The target is the Fe-S protein assembly co-chaperone HscB from Armatimonadota.

Target sequence: MRHLIHREVDPANDPIGARQSSPVSLTMPDPLQPLSSTASYFELLGVSVAADDAALTRRFHILSRLYHPDRWATADAETQTTALDSSALVNDAYRTLKDPFTRAEYLLRRERSTRPDDTKDSAAKPPQELFAQVLELQEALMEYQEARLDEEKATMARLRPTLEEAKGEFEAAYAGLADKLRALFARWDAGDDRETLLDELAGISGTRGYLRRVLTNLNGTLG

Starting minibinder sequence: MSREELLAQLREVMEQFARLMEEEREDAKESGDDNRWIDGPFFILIIRQYARLIQKLLRKLFR

Backbone model:
């Protein structure tokens, strides 16, 4: 449900400045209502879980202008505080939802606070193929690092193409996670089973953390 | 490798390990407390990797 922007009449277009005089005359017919502290960020911005960047940016700009402190500079202190609090919340929502990974983490935290506790056993495990790839990589990486310390240049040269190929594969897998999240968000909006989607979401989030650390290790080693 | 070079390598290895642990801590903070991936086999592999590397460097330093 959309909050204060539903009417598209906003206090920015009602001329507080054009008609306003003293604070006493700021009793406008359009009351500023505080944003709900229990509403999700999706509800606060009036967007779906799968909202694209354009939709988020449009809603962010509309709400940012509505709650901008300059619009309420001549209002009473309570109204100014409400506008500041609402502006900060809109900024938090936008920053969180703009990135698919922080959006996913937010959705997980919000939904798990309301889920039955028996879902802990359904947490996704890493794909078996990914784990096997990392084990093979780990052996080559340790051999490479030890060769570097021993200044064994022939061993380093032999291993480097394998490590660079693995790095490229993990970089591609990491880059593909954002697309998997966007597809998951679309399935969420389509009404697919929430328990299944939350398990997949947790798995993607864990895989991202796993790949991030593998890539940090490779980059630090390969230089 | 000179003693100074070995000490520089030890510092670099410890900084790389610290960077990986800081990433782990940040991911755990963002994901909350029920992220089982933090305790998974990759964490064990990282610890094993850097322990071996540090042990090798220390043996070279104290020969």
């Amino acid at each position: 449900m959309r909050h204060l922007i539903h009417r598209e009449v906003d206090p920015a277009n009602d001329p507080i400045g054009a008609r306003q005089s003293s604070p006493v005359s700021l009793t406008m017919p359009d009351p500023l209502q505080p944003l709900s502290s229990t509403a999700s960020y999706f509800e606060l911005l009036g967007v779906s879980v799968a909202a694209d960047d354009a939709a988020l940016t449009r809603r962010f700009h509309i709400l940012s202008r509505l709650y901008h402190p300059d619009r309420w500079a001549t209002a009473d202190a309570e109204t100014q505080t409400t506008a500041l609090d609402s502006s900060a919340l809109v900024n938090d929502a936008y920053r969180t939802l703009k990135d698919p990974f922080t959006r996913a983490e937010y959705l997980l935290r919000r939904e798990r606070s309301t889920r039955p506790d028996d879902t802990k056993d359904s947490a996704a495990k890493p794909p078996q193929e990914l784990f096997a790839q990392v084990l093979e990589l780990q052996e080559a990486l340790m051999e490479y690092q030890e060769a570097r310390l021993d200044e064994e240049k022939a061993t380093m040269a032999r291993l480097r193409p394998t490590l660079e190929e693995a790095k490229g594969e993990f970089e591609a897998a990491y880059a593909g996670l954002a697309d998997k999240l966007r597809a998951l968000f679309a399935r969420w909006d389509a009404g697919d089973d929430r328990e299944t989607l939350l398990d997949e979401l947790a798995g993607i989030s864990g895989t991202r953390g796993y790949l991030r650390r593998v890539l940090t290790n490779l980059n630090g080693t390969l230089g | 490798m000179s003693r100074e070079e070995l000490l520089a390598q030890l510092r670099e290895v410890m900084e790389q390990f610290a960077r990986l642990m800081e990433e782990e801590r940040e991911d755990a903070k963002e994901s909350g407390d029920d992220n089982r991936w933090i305790d998974g086999p990759f964490f064990i592999l990282i610890i094993r990797q850097y322990a071996r590397l540090i042990q090798k460097l220390l043996r070279k330093l104290f020969r």

All structures and changes in binding described here are computed, and none has been measured.

Trial 1 makes Leu20Phe and Arg52Leu in the starting binder, and predicted binding is far weaker. Originally, Leu20 in the binder's first helix rests against the target's Arg213, Thr216 and Asn217, while Arg52 in its second helix lies on target Met142 and forms a salt bridge with target Glu146. The mutant cannot be placed reliably, so crowding by the ring and loss of the charge pair are only possible causes. The starting design remains the current lead.

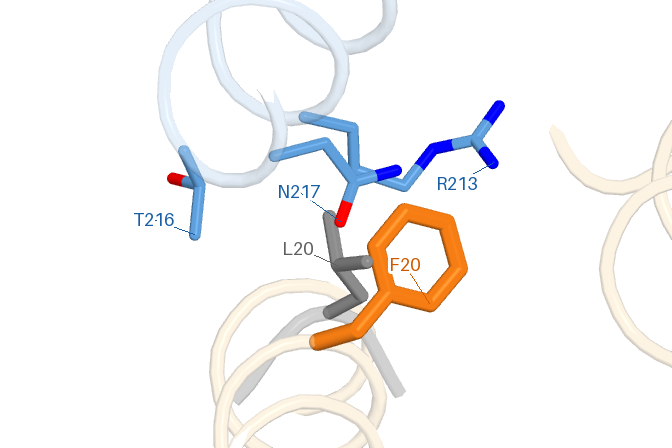
Leu20Phe, with the old side chain in gray, the new one in orange, and target Arg213, Thr216 and Asn217 in blue. In every panel, a dashed line is a polar contact in that particular model; the text counts only contacts that most of the models share.

Trial 2 combines Asp27Arg with Lys56Arg and also gives much weaker predicted binding. In the current lead, Asp27 pairs with target Arg212 and Arg213, and Lys56 with target Asp150. There is no trustworthy model of the new complex. Putting a positive charge beside the target's arginines seems more disruptive than exchanging lysine for arginine, but the two effects are not separated.

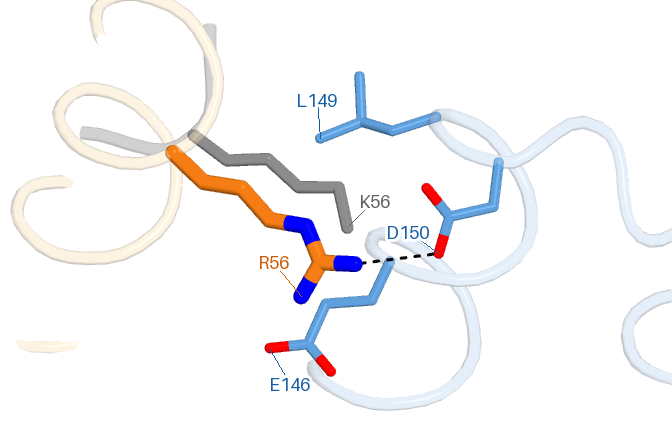
Lys56Arg beside target Glu146, Leu149 and Asp150.

With Glu26Lys and Leu57Arg in trial 3, predicted binding is weaker. Binder position 26 loses its salt bridge to target Arg212, and the lysine finds no lasting partner. Binder position 57 trades nonpolar contact with target Leu149 for salt bridges to target Glu146 and Asp150. The new charge pairs apparently do not make up for what the two mutations remove.

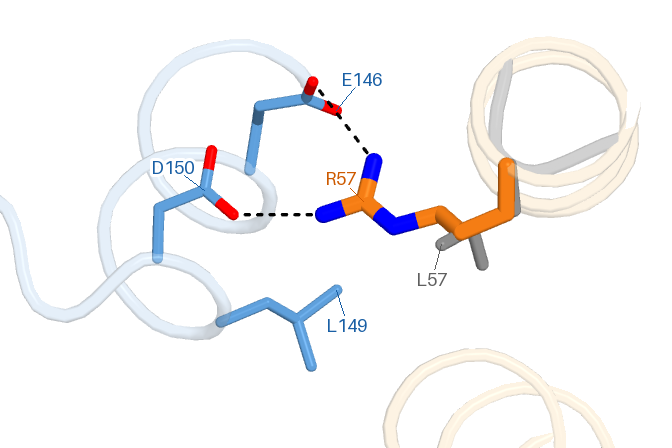
Leu57Arg near target Glu146, Leu149 and Asp150, with the old binder laid over the new pose.

Trial 4 introduces Leu20Met and Lys60Tyr, which weaken predicted binding greatly. Methionine replaces a compact, branched side chain with a longer, flexible one, and tyrosine cannot reproduce the salt bridge from binder Lys60 to target Asp150. The mutant's placement is too uncertain to read contacts from. Both replacements of binder Leu20 accompany large losses, suggesting a close fit there, although neither is made alone.

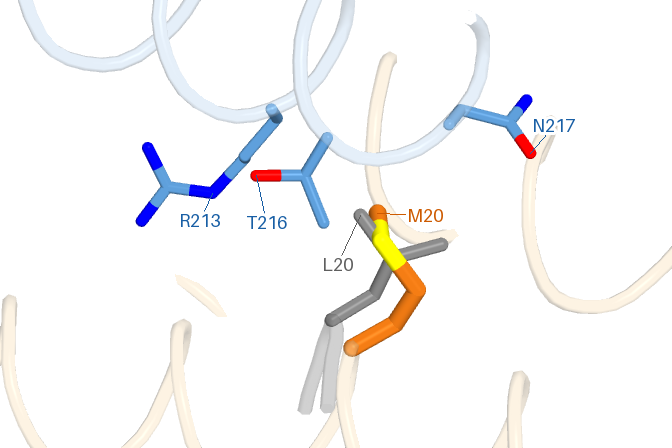
Leu20Met with target Arg213, Thr216 and Asn217.

Arg19Thr and Ser31Tyr, in trial 5, leave predicted binding about the same. Binder position 19 has little to do with the target in either form. Where binder Ser31 only grazes target Glu105, the tyrosine spreads over the target's Phe101, Thr102, Glu105 and Arg208. The added contact brings no evident benefit, and neither mutation is kept.

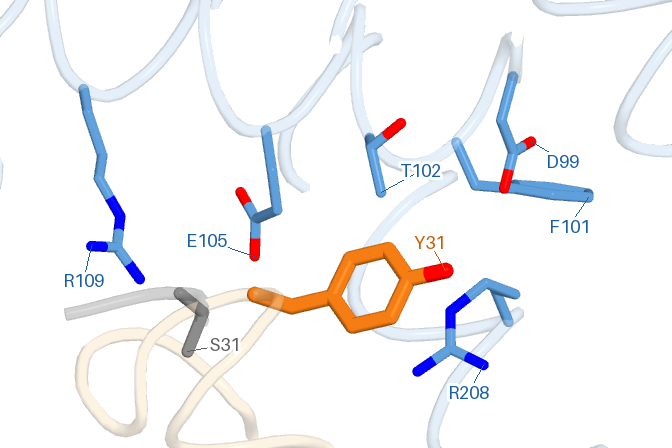
Ser31Tyr among target Phe101, Thr102, Glu105, Arg109 and Arg208.

Trial 6 makes the single mutation Phe42Leu, and predicted binding is stronger. In the binder's second helix, phenylalanine meets the target's Val134, Tyr210, Arg213 and Val214, and leucine retains Val134 and Tyr210. Meanwhile, binder Glu23 and Ile46 gain contact with target Arg213, and binder Glu30 with target Thr102. The smaller hydrophobic side chain may let the rest of the binder settle more favorably. This design becomes the current lead.

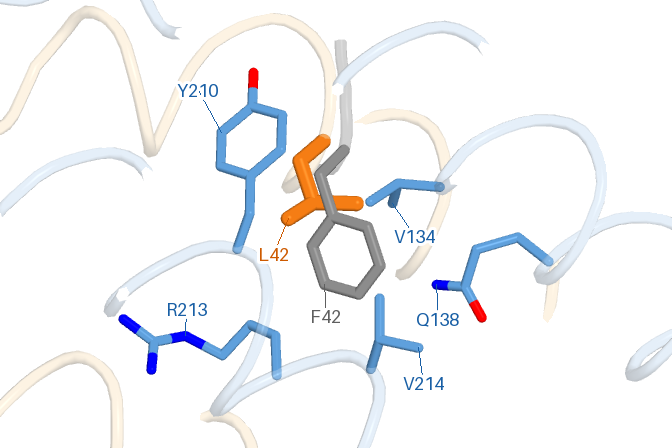
Phe42Leu with target Val134, Tyr210, Arg213 and Val214.

In trial 7, Gln9Ser and Glu30Asp make no clear difference to predicted binding. Both shorten a side chain. Binder Ser9 scarcely reaches target Leu149, and binder Asp30 keeps a backbone hydrogen bond to target Arg109 while losing touch with target Thr102, Glu105 and Arg208. These contacts, toward opposite ends of the first helix, seem dispensable. The current lead is unchanged.

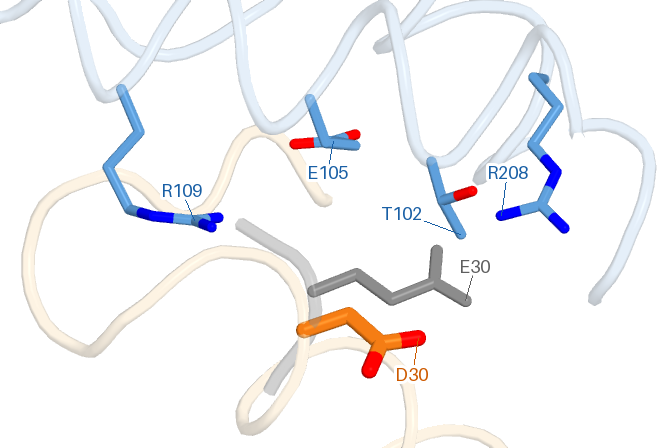
Glu30Asp near target Thr102, Glu105, Arg109 and Arg208.

Trial 8 tests Asp27Glu alone and yields weaker predicted binding. The binder's aspartate forms salt bridges with target Arg208, Arg212 and Arg213, whereas glutamate holds only Arg213. Binder Glu23 also loses its packing against target Arg212 and its bridge to target Arg213. Since the charge is conserved, the extra length probably fits poorly with the surrounding side chains of this particular design.

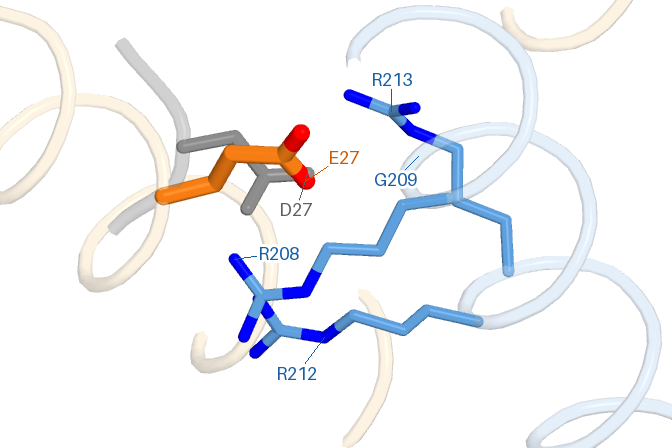
Asp27Glu beside target Arg208, Arg212 and Arg213.

Trial 9 brings Glu24Pro and Leu42His, with predicted binding essentially unchanged. Proline removes binder Glu24's salt bridge to target Arg213, while histidine lies against target Phe131 and hydrogen bonds to target Tyr210. The binder shifts, bringing its Gln9 and Glu12 to target Arg148 and its Gln16 to target Gln145. These gains may offset the losses, even though proline usually strains a helix. The pair is not carried forward.

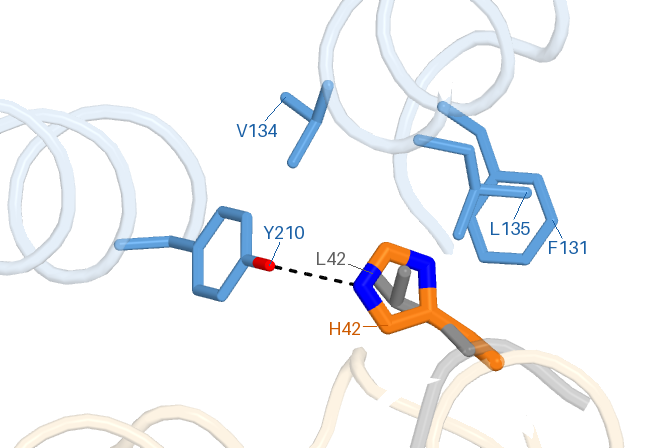
Leu42His with target Phe131, Val134, Leu135 and Tyr210, the old binder superposed on the new pose.

Ser31Ile, in trial 10, leaves predicted binding level with the current lead and is not retained. Isoleucine turns a glancing approach to target Glu105 into steady contact. As with tyrosine, covering more surface from binder position 31 appears to add little.

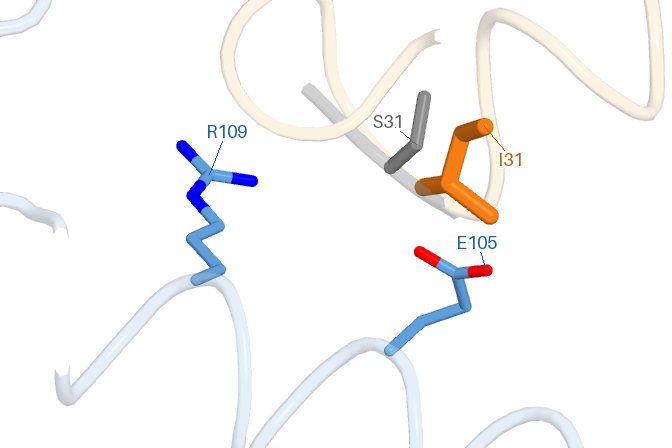
Ser31Ile next to target Glu105 and Arg109.

Trial 11 makes Trp37Ala and Ile38Glu, and predicted binding is again similar. Both positions lie in the loop between the binder's helices, and neither engages the target consistently before or after mutation. That may explain why such large chemical changes are tolerated. The current lead stays.

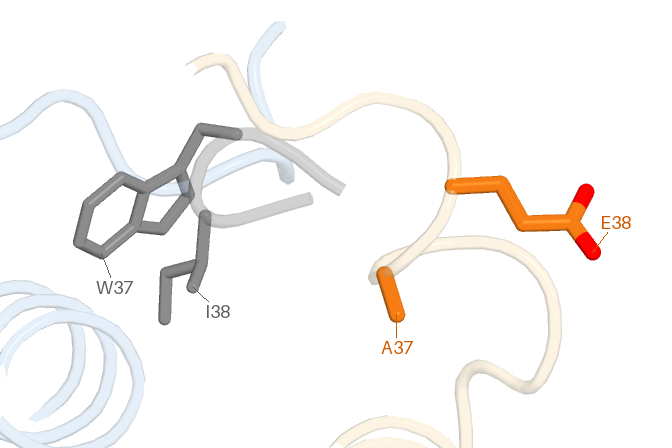
Trp37Ala and Ile38Glu, with the old binder laid over the new pose and no target residue near enough to draw.

Pro41Thr and Arg52Met in trial 12 have no appreciable effect on predicted binding and are set aside. Threonine keeps proline's contact with target Phe131. Methionine still lies on target Met142 but gives up the salt bridge to target Glu146. That bridge may matter little, or new contacts from binder Trp37 to target Ala123 and binder Asp39 to target Tyr210 may compensate.

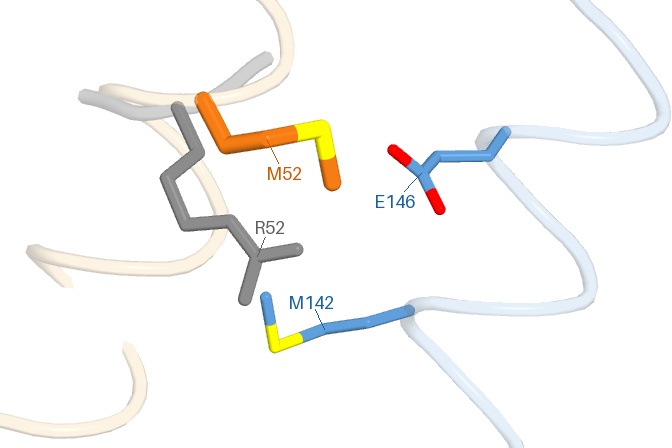
Arg52Met with target Met142 and Glu146.

Trial 13 pairs Glu23Lys with Ser31His, and predicted binding weakens. Binder Lys23 still touches target Thr216 but lacks glutamate's hydrogen bond to it and salt bridges to target Arg212 and Arg213. Binder His31 gains a hydrogen bond to target Arg208, while binder Asp27 and Glu30 lose bridges to target Arg213 and Arg208, respectively. Given the earlier tolerance at position 31, repulsion between lysine and the arginines is the likelier cause.

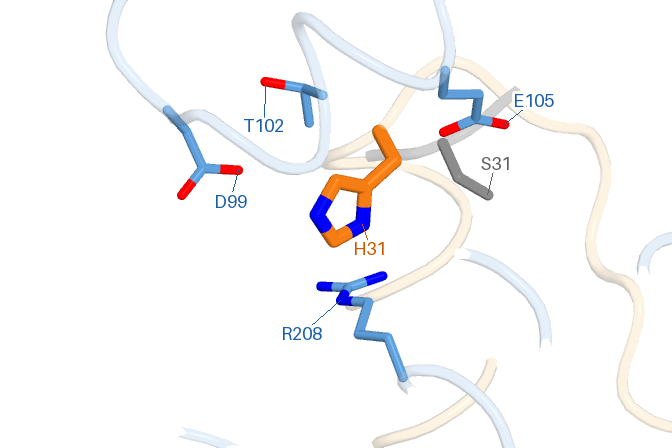
Ser31His near target Thr102, Glu105 and Arg208, with the old binder superposed on the new pose.

In trial 14, Glu30Ala and Gln49Arg give weaker predicted binding. Alanine retains only the backbone hydrogen bond to target Arg109. Binder Gln49 hydrogen bonds to target Gln138 and Asn217, and arginine reaches these as well as target Gln145 and Thr221. The contacts do not settle why the pair fares worse. Confining a large charged group may be costly, and binder Glu23 also loses its bridge to target Arg212.

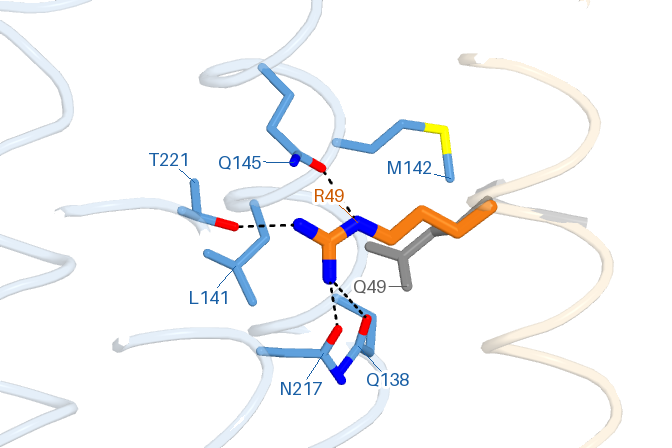
Gln49Arg among target Gln138, Met142, Gln145, Asn217 and Thr221.

Trial 15 makes Leu45Ala, and predicted binding holds steady. The binder's leucine rests on target Leu135, whereas alanine merely brushes target Gln138. This hydrophobic contact seems to contribute little, but removing it offers no gain, so the current lead keeps leucine.

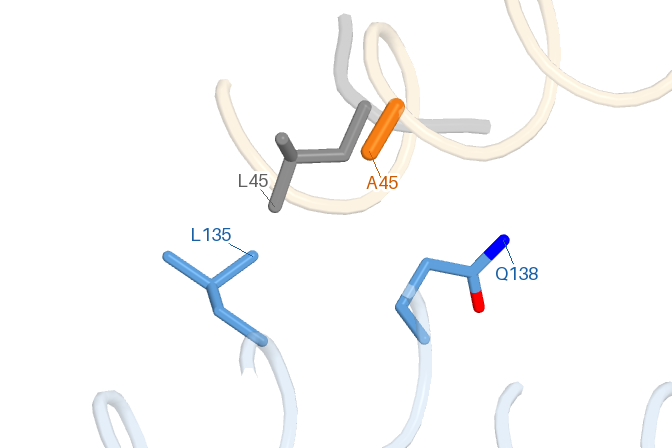
Leu45Ala beside target Leu135 and Gln138.

With Gln16Asn and Glu23Ile in trial 16, predicted binding becomes stronger. Binder Asn16 adds a hydrogen bond to the backbone of target Gly220. Binder Ile23 gives up glutamate's salt bridges but lies against target Arg212, Arg213 and Thr216, plausibly using the nonpolar portions of those side chains. Binder Gln9 and Glu12 also engage target Arg148, and binder Trp37 meets target Gly209. The gain cannot be assigned to either mutation, and both enter the current lead.

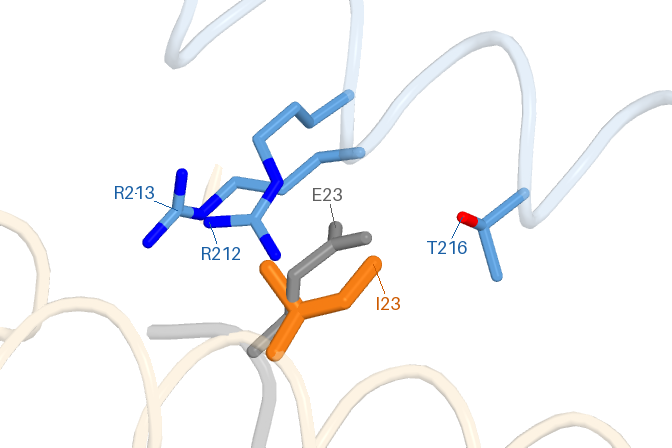
Glu23Ile with target Arg212, Arg213 and Thr216.

Trial 17 combines Glu30Ala and Trp37Ala, leaving predicted binding much as it is. In the current lead, Trp37 now covers target Gly206, Gly209, Tyr210 and Arg213, and Glu30 pairs with target Arg208. The alanines lose these interactions, and binder Arg36 loses its bridge to target Glu105. The contacts do not explain why this costs so little. Neither mutation is adopted.

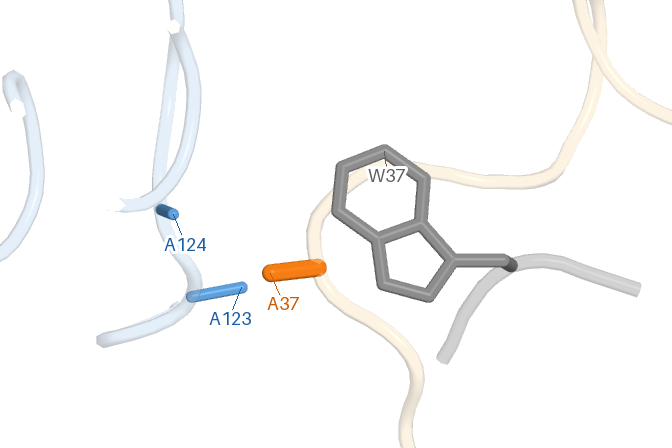
Trp37Ala with target Ala123 and Ala124, the old binder laid over the new pose.

Trial 18 makes Asp27Glu and Tyr50Glu, and predicted binding is stronger. Binder Glu27 preserves aspartate's bridges to target Arg212 and Arg213 and adds target Arg208. Binder position 50 largely withdraws from target Asn217, which now hydrogen bonds to binder Asn16 as that residue leaves target Gly220. Asp27Glu alone weakens predicted binding in trial 8, where binder position 23 is still glutamate. Isoleucine there may free the arginines for Glu27, or Tyr50Glu may supply the gain. Both mutations are kept.

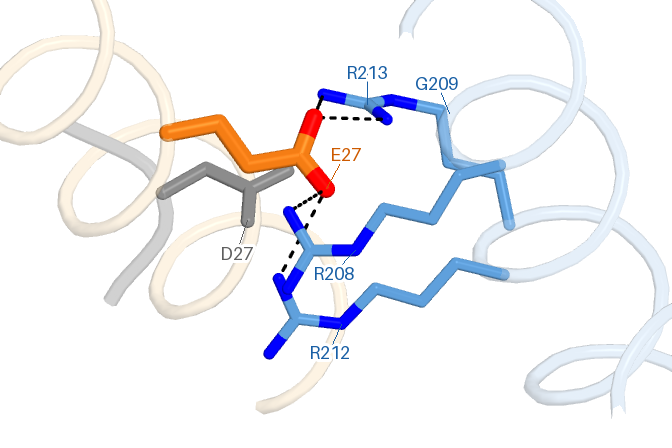
Asp27Glu with target Arg208, Gly209, Arg212 and Arg213.

The best design overall is that of trial 18, carrying Gln16Asn, Glu23Ile, Asp27Glu, Phe42Leu and Tyr50Glu. Its predicted binding is far stronger than that of the starting design, and its interface is modelled with confidence.

Final sequence: MSREELLAQLREVMENFARLMEIEREEAKESGDDNRWIDGPLFILIIRQEARLIQKLLRKLFR

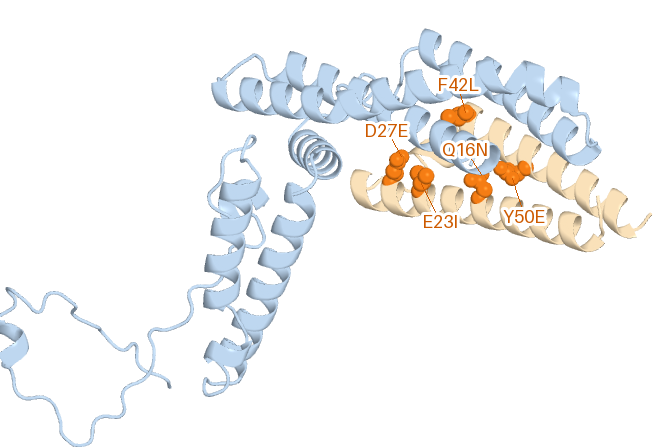
The whole final complex, with the target in pale blue, the binder in pale orange and the side chains that differ from the start as orange spheres.

The predictions favor a binder whose first helix meets the target's Arg208, Arg212 and Arg213 with a mixture of acidic and aliphatic side chains. Binder Glu24, Glu26 and Glu27 supply the charge pairs, while binder Leu20 and Ile23 lie against the patch formed by target Arg212, Arg213 and Thr216. Binder position 27 suits an acid, with the better length apparently depending on the rest of the design. Positive charges at binder positions 23, 26 and 27 and replacements of Leu20 are best avoided, though all of that evidence comes from paired mutations.

On the second helix, the predictions favor leucine over phenylalanine at binder position 42, facing target Val134 and Tyr210, the only gain traced to a single mutation. The best design places neutral amides at the polar middle of the site, with binder Gln49 on target Gln138 and binder Asn16 on target Asn217, and does without tyrosine at position 50. It also keeps binder Lys56, Leu57 and Lys60 around target Leu149, with the lysines pairing with target Asp150. Arginine at binder position 49, 56 or 57 and tyrosine at 60 appear only in pairs with weaker predicted binding.

Binder positions 30, 31, 37 and 45 can gain or lose contacts with little predicted effect. Simply adding contacts is therefore a poor guide on this target, where the predictions seem to respond more to charge and fit around the arginine cluster and the neighboring hydrophobic patch.